Minibinder design against a PEP-CTERM protein

The target was the PEP-CTERM protein-sorting domain-containing protein from Oxalicibacterium flavum.

Target sequence: MILAGVLAVSCVGAYAANYDVDLGSPSPNGTYSGVFGGTQSVAGAFEDTFTFTPAVSGWALGSLITTSLNAYDDIEFTSATLNGVPFSFGNQGGGQYGFTTVSFLEGPLVIKVFGIAGPALAVGSAMAAAYSGTLSISAVPEPETYAMMLAGLGVFGFMARRRRKNEEREKEGAEPAMA

Starting binder: DLENIRRRLRRIRRNTEITIWAVGNVLDYADDEGYDDPFVREMVTTALTLAKLVMIQNYRDLKSIIKELQ

Predicted complex (target, then binder):
Amino acid sequence: MILAGVLAVSCVGAYAANYDVDLGSPSPNGTYSGVFGGTQSVAGAFEDTFTFTPAVSGWALGSLITTSLNAYDDIEFTSATLNGVPFSFGNQGGGQYGFTTVSFLEGPLVIKVFGIAGPALAVGSAMAAAYSGTLSISAVPEPETYAMMLAGLGVFGFMARRRRKNEEREKEGAEPAMA
Amino acid sequence: DLENIRRRLRRIRRNTEITIWAVGNVLDYADDEGYDDPFVREMVTTALTLAKLVMIQNYRDLKSIIKELQ
């Protein structure tokens, strides 16, 4: 899950950054996919724009995830869109996970990410945090493509339930204050 | 030929198995969290959309296979 952060290191984002992402050649089943991401070195609000090539149209799904190192080197997404289709965000163990609906979109594909770097820090503070995301699109999608997208949601659901149950167990293990 | 048909049938089965598993996990998550949360509603909607697309393609493939076996 990482590598988009490495690519984004060459793009020191702060306020507004623009990235061009090459999806390359499609897989044999006609699916284009790519990993993208951004890094932030200064606390404050940011807007990153990712433009994907080639300009393909098809059924698309986008995802985003934060990779927080600690409470200060952190990124909070405030919103994101894929060609205007909003990402829905949920919590995942001290971070955020987001995804779009699966929609038929006309290229070029553009993801805009809005967030706050270092929300626990004074604006302008030095920090280091990253986030990553994926984009999949297929003009003539095979069932394997949709099944793989669906498997991603299934894994998220499974892991989020495990994380929630662990938190409930920890809370249940604490003695009631008035016992 | 027959081996080609077998490969296509195994692919349909695999995608169906993935769909059953993943939809089940999404529904279990939604049941725990509640549909009041817009994130939950979006996750369920996306899962249903993907499941529908898998089923449409599986149906088309099965029709093609049945026609080839006539």

All structures and binding outcomes described here were computed rather than measured.

Step 1 made the replacements F39→N and M43→L, and the variant showed poorer predicted binding than its parent, the starting binder. In the parent, both residues sat on the binder's second helix: F39 lay against the target's S88, F89, G90, F99 and F156, and M43 against its F99, L153 and F156. The variant could not be placed reliably on the target. A small polar amide probably covered this aromatic patch poorly, though the leucine may also have contributed.

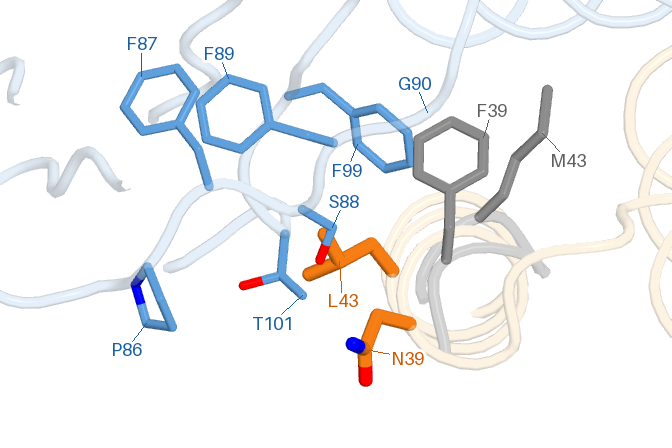
F39→N and M43→L laid onto the parent's pose near target S88, F89, G90 and F99, with old side chains gray, new ones orange and target residues blue. In every panel, a dashed line is a polar contact in that particular model; the discussion ignores those that don't recur across predictions.

In step 2, the computed effect of F39→I with A51→P was a reduction in binding. Isoleucine kept position 39 hydrophobic but lacked the flat ring. A51 had only grazed the target's L150, but a proline in mid-helix removes a backbone hydrogen bond and tends to cause a kink. Either could explain the drop, and the modelled complex was too uncertain to tell.

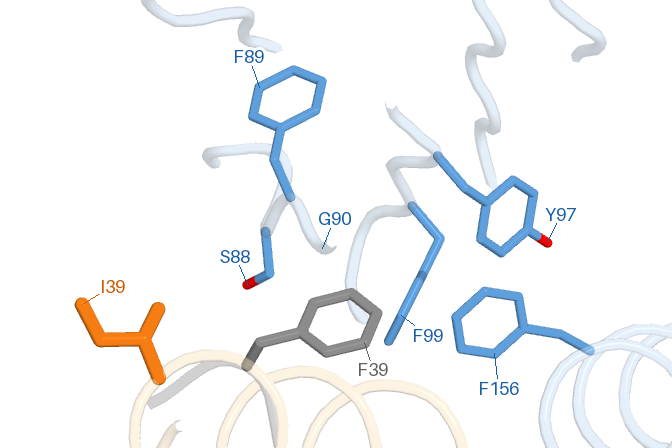
F39→I laid onto the parent's pose beside target F89, Y97, F99 and F156.

In step 3, the variant with L50→G and D61→E was predicted to bind less favorably than the parent. L50, on the second helix, had nestled among the target's V102, Y146, M149 and L150, whereas D61 only brushed its P143. No dependable pose emerged. Glycine, which leaves a cavity and loosens a helix, was the likelier cause, but it was not tested alone.

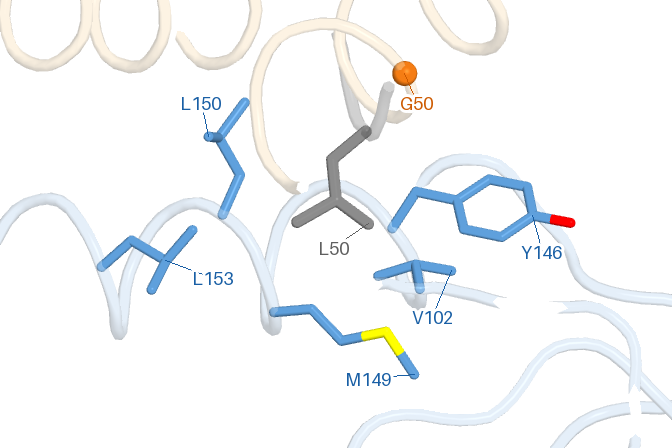
L50→G laid onto the parent's pose among target V102, Y146, M149 and L150.

The predicted consequence of Y29→M and D32→K, in step 4, was weakened binding. On the binder's first helix, Y29 had covered the target's F156, G157 and A160, while D32 formed a salt bridge with its R161 and touched R164. The variant's placement was uncertain. Losing the ring and putting a positive charge beside two arginines were both plausible costs.

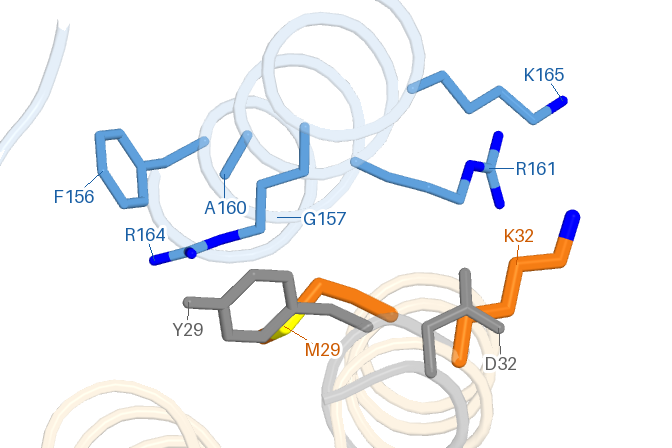
Y29→M and D32→K near target F156, G157, A160, R161 and R164.

For the binder carrying R11→M and F39→L in step 5, modelled association was disfavored relative to the parent. R11, on the first helix, had formed a salt bridge with the target's E144, which uncharged methionine cannot do, and leucine offered less surface than F39. With no trustworthy pose, their shares in the loss could not be separated.

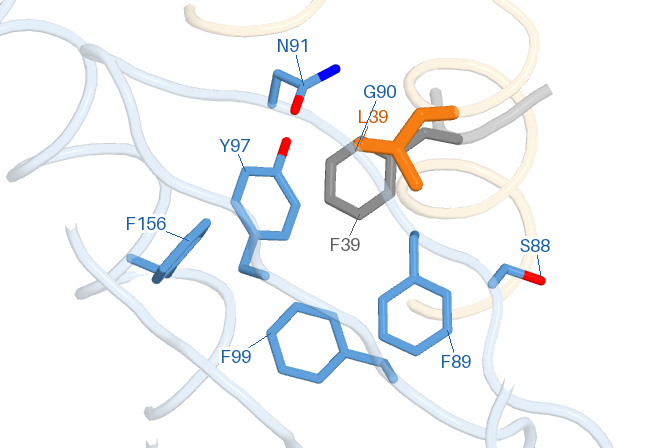
F39→L beside target S88, F89, Y97, F99 and F156.

Step 6 modelled L53→S alone, and it appeared to impair binding. L53, on the second helix, had rested against the target's Y146. The smaller, polar serine may have left too little hydrophobic contact in this setting, although the new arrangement could not be resolved. The starting binder remained the parent.

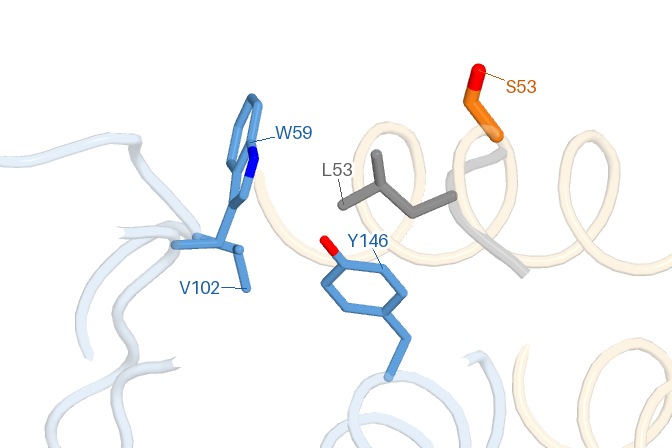
L53→S laid onto the parent's pose near target W59, V102 and Y146.

In step 7, the Q57→M variant showed essentially unchanged predicted binding. Q57, further along the second helix, had touched only the target's P143. Methionine's position was not well defined, and a more hydrophobic chain of similar length seemed to add nothing. It was not kept.

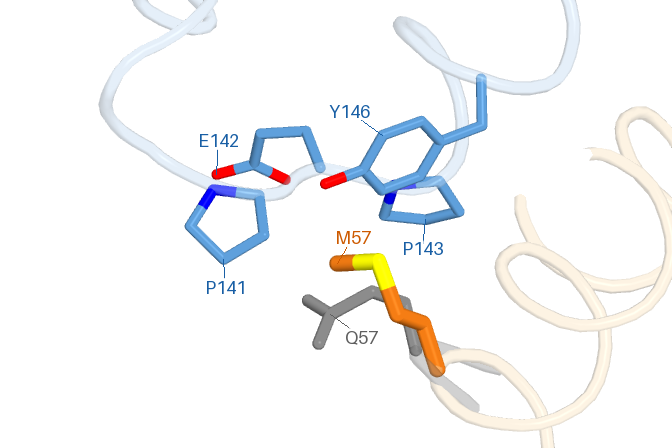
Q57→M near target P141, E142, P143 and Y146.

In step 8, the computed effect of E42→D with Q57→H was a large improvement in binding. E42, on the second helix, had simply leaned on the target's S88; the shorter aspartate kept that contact and added a hydrogen bond to it. H57 reached the target's Y146 as well as P143, and its ring plausibly suited those two cyclic side chains. Elsewhere, the binder's R11 gained a salt bridge to target E142 and contact with P143, its D32 gained packing against target R161, and its M43 lost touch with target L153. Neither replacement could be credited alone. Both were carried into the new parent.

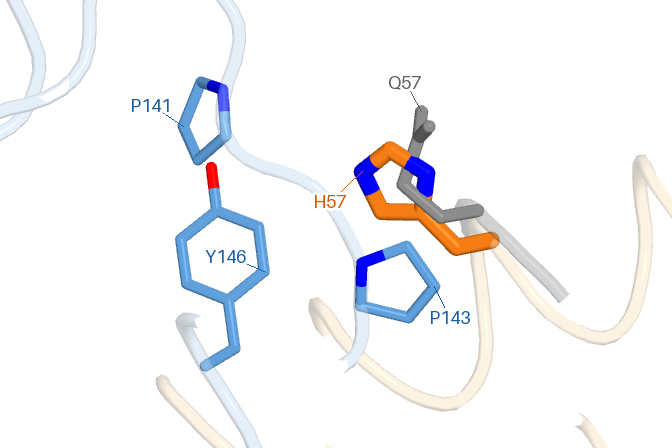
Q57→H beside target P141, P143 and Y146.

In step 9, the variant with L53→S and V54→I was predicted to bind more favorably than the parent. S53 still touched the target's Y146, and I54, like the valine before it, met Y146 and A147. Farther away, the binder's N15 lost contact with target A147, and its D32 gained packing on target R164 while losing packing on R161 and a backbone hydrogen bond with R164. These contacts did not explain the gain. Since L53→S alone had been unfavorable in step 6, the larger I54 or the previously added H57 may have compensated around target Y146. This variant became the parent.

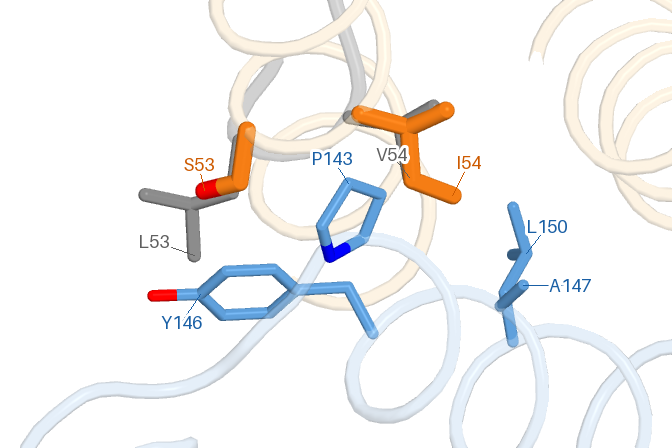
V54→I and L53→S near target P143, Y146, A147 and L150.

The predicted consequence of F39→L alone, in step 10, was greatly weakened binding. In this parent, F39 touched the target's Y97 as well as S88, F89, G90, F99 and F156, and the leucine variant found no convincing pose. This step isolated position 39 and suggested that hydrophobicity was not enough: the patch seemed to need a broad aromatic ring, consistent with steps 1, 2 and 5.

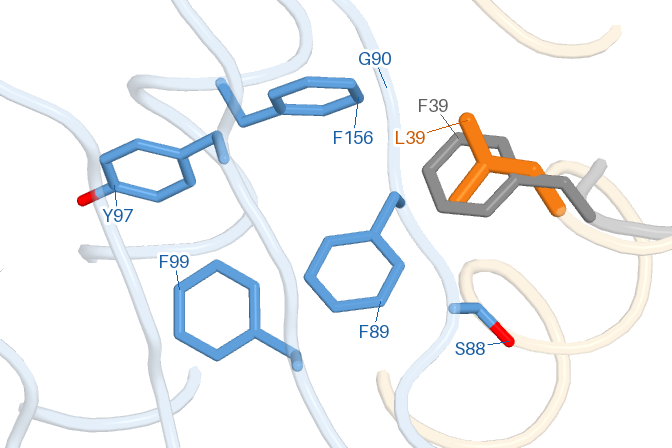
F39→L among target S88, F89, G90, Y97, F99 and F156.

For the binder carrying S53→L and H57→Q in step 11, modelled association was less favorable than for the parent. Both replacements restored starting residues. L53 touched the target's Y146 as serine had, while Q57 kept P143 but lost Y146. The binder's D32 regained its backbone hydrogen bond with target R164. The lost histidine contact was a reasonable explanation, though crowding by leucine beside the binder's I54 could not be excluded.

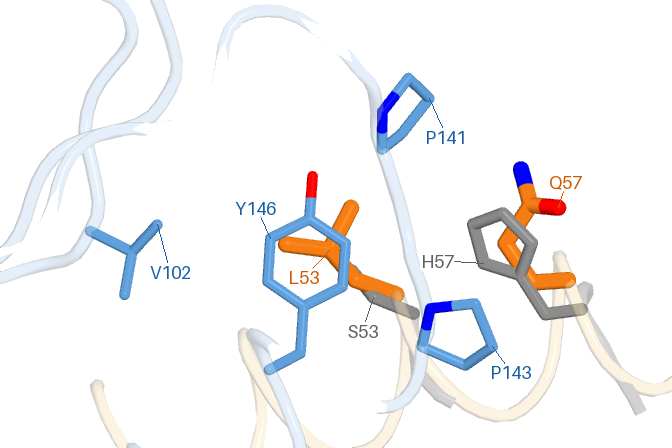
H57→Q and S53→L near target V102, P141, P143 and Y146.

Step 12 modelled F39→M with L50→R, and the pair appeared to impair binding severely. Flexible methionine replaced the ring on the target's aromatic patch, and arginine brought a charge to the hydrophobic site formed by target V102, Y146, M149 and L150. Either could have been costly, and no reliable complex was obtained.

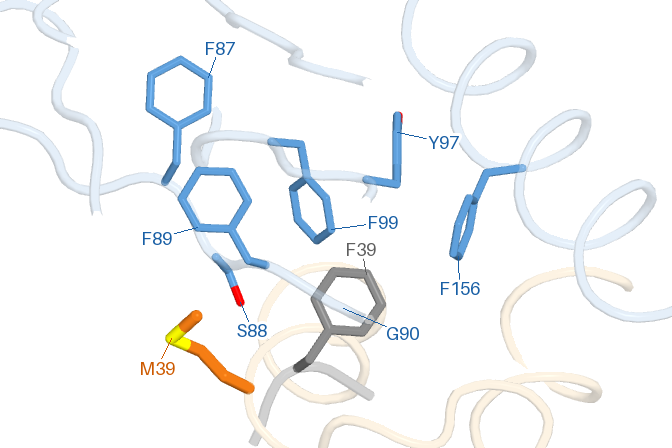
F39→M laid onto the parent's pose beside target F89, Y97, F99 and F156.

In step 13, the variant with A22→I and T46→Y showed much poorer predicted binding. A22, on the first helix, had sat against the target's L150, and T46, on the second, against its F99 and L153. Both replacements added bulk where small residues already reached the target. Crowding was therefore a likely cause, though the pose was too doubtful to locate a clash.

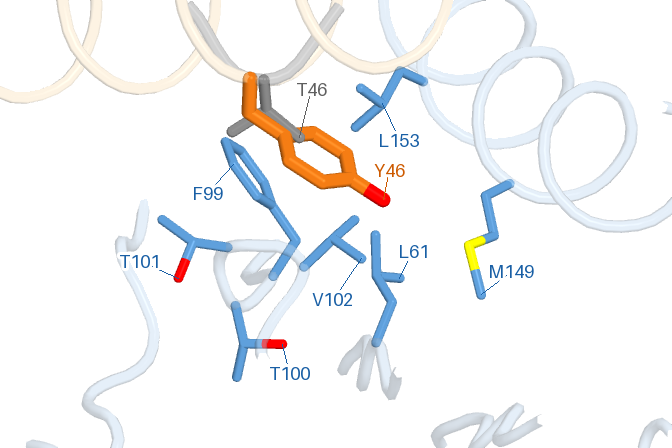
T46→Y laid onto the parent's pose near target L61, F99, M149 and L153.

In step 14, the computed effect of F39→E with A47→T was a large reduction in binding. Glutamate put a negative charge where the ring had met the target's Y97, F99 and F156. A47, on the second helix, had been only marginally in contact with target L150 and L153, and threonine is bulkier and less suited to helices. The variant had no well-defined pose. Its result matched the other losses of F39, although the threonine's part was unknown.

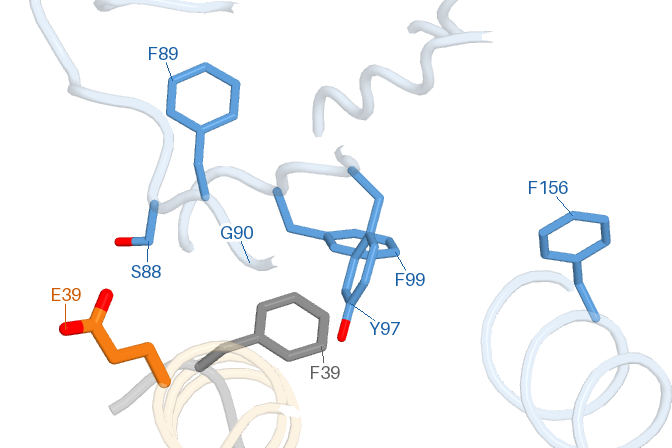
F39→E among target S88, F89, Y97, F99 and F156.

In step 15, the E33→Q variant was predicted to bind more favorably than the parent. E33, on the first helix, had formed a salt bridge with the target's R164, whereas neutral glutamine hardly reached that residue. The lost contact did not account for the gain. In the resulting complex, the binder's D32 formed salt bridges with both target R161 and R164, so a second acid next to it may have been unnecessary. The replacement was kept.

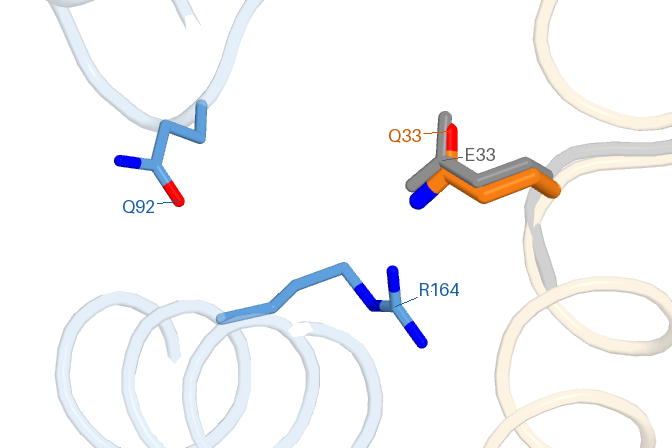
E33→Q near target Q92 and R164.

The variant from step 15 was the best design overall, with a confidently modelled interface and far better predicted binding than the start. It carried E33→Q, E42→D, L53→S, V54→I and Q57→H.

Final binder: DLENIRRRLRRIRRNTEITIWAVGNVLDYADDQGYDDPFVRDMVTTALTLAKSIMIHNYRDLKSIIKELQ

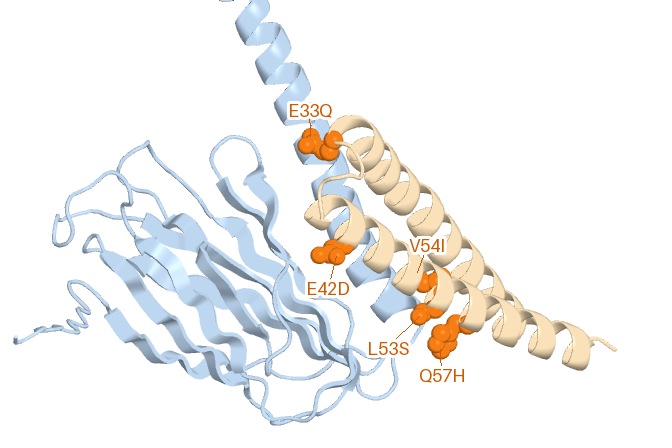
The whole final complex, with the target pale blue, the binder pale orange and the side chains that differ from the start shown as orange spheres.

The predictions favored a binder that laid two helices along the target's largely hydrophobic helix from P143 to R164 and reached the neighbouring strands. The clearest preference was for phenylalanine at binder position 39, against target F89, Y97, F99 and F156. The binder's Y29, M43 and L50 supplied further hydrophobic contact, with small residues at 22 and 46, although these positions were only tested in pairs. The favored combination also had aspartate at 42, hydrogen bonded to target S88, and histidine at 57 with isoleucine at 54 around target Y146. Serine at 53 was favored only in that company.

At the ends of the interface, the models favored complementary charges: binder R11 and R14 near target E142 and E144, and binder D28 and D32 near target R161 and R164, with neutral glutamine preferred at 33. They argued against giving up the ring at 39 and, on the weaker evidence of paired replacements, against glycine or arginine at 50, proline at 51, lysine at 32 and extra bulk at 22 and 46.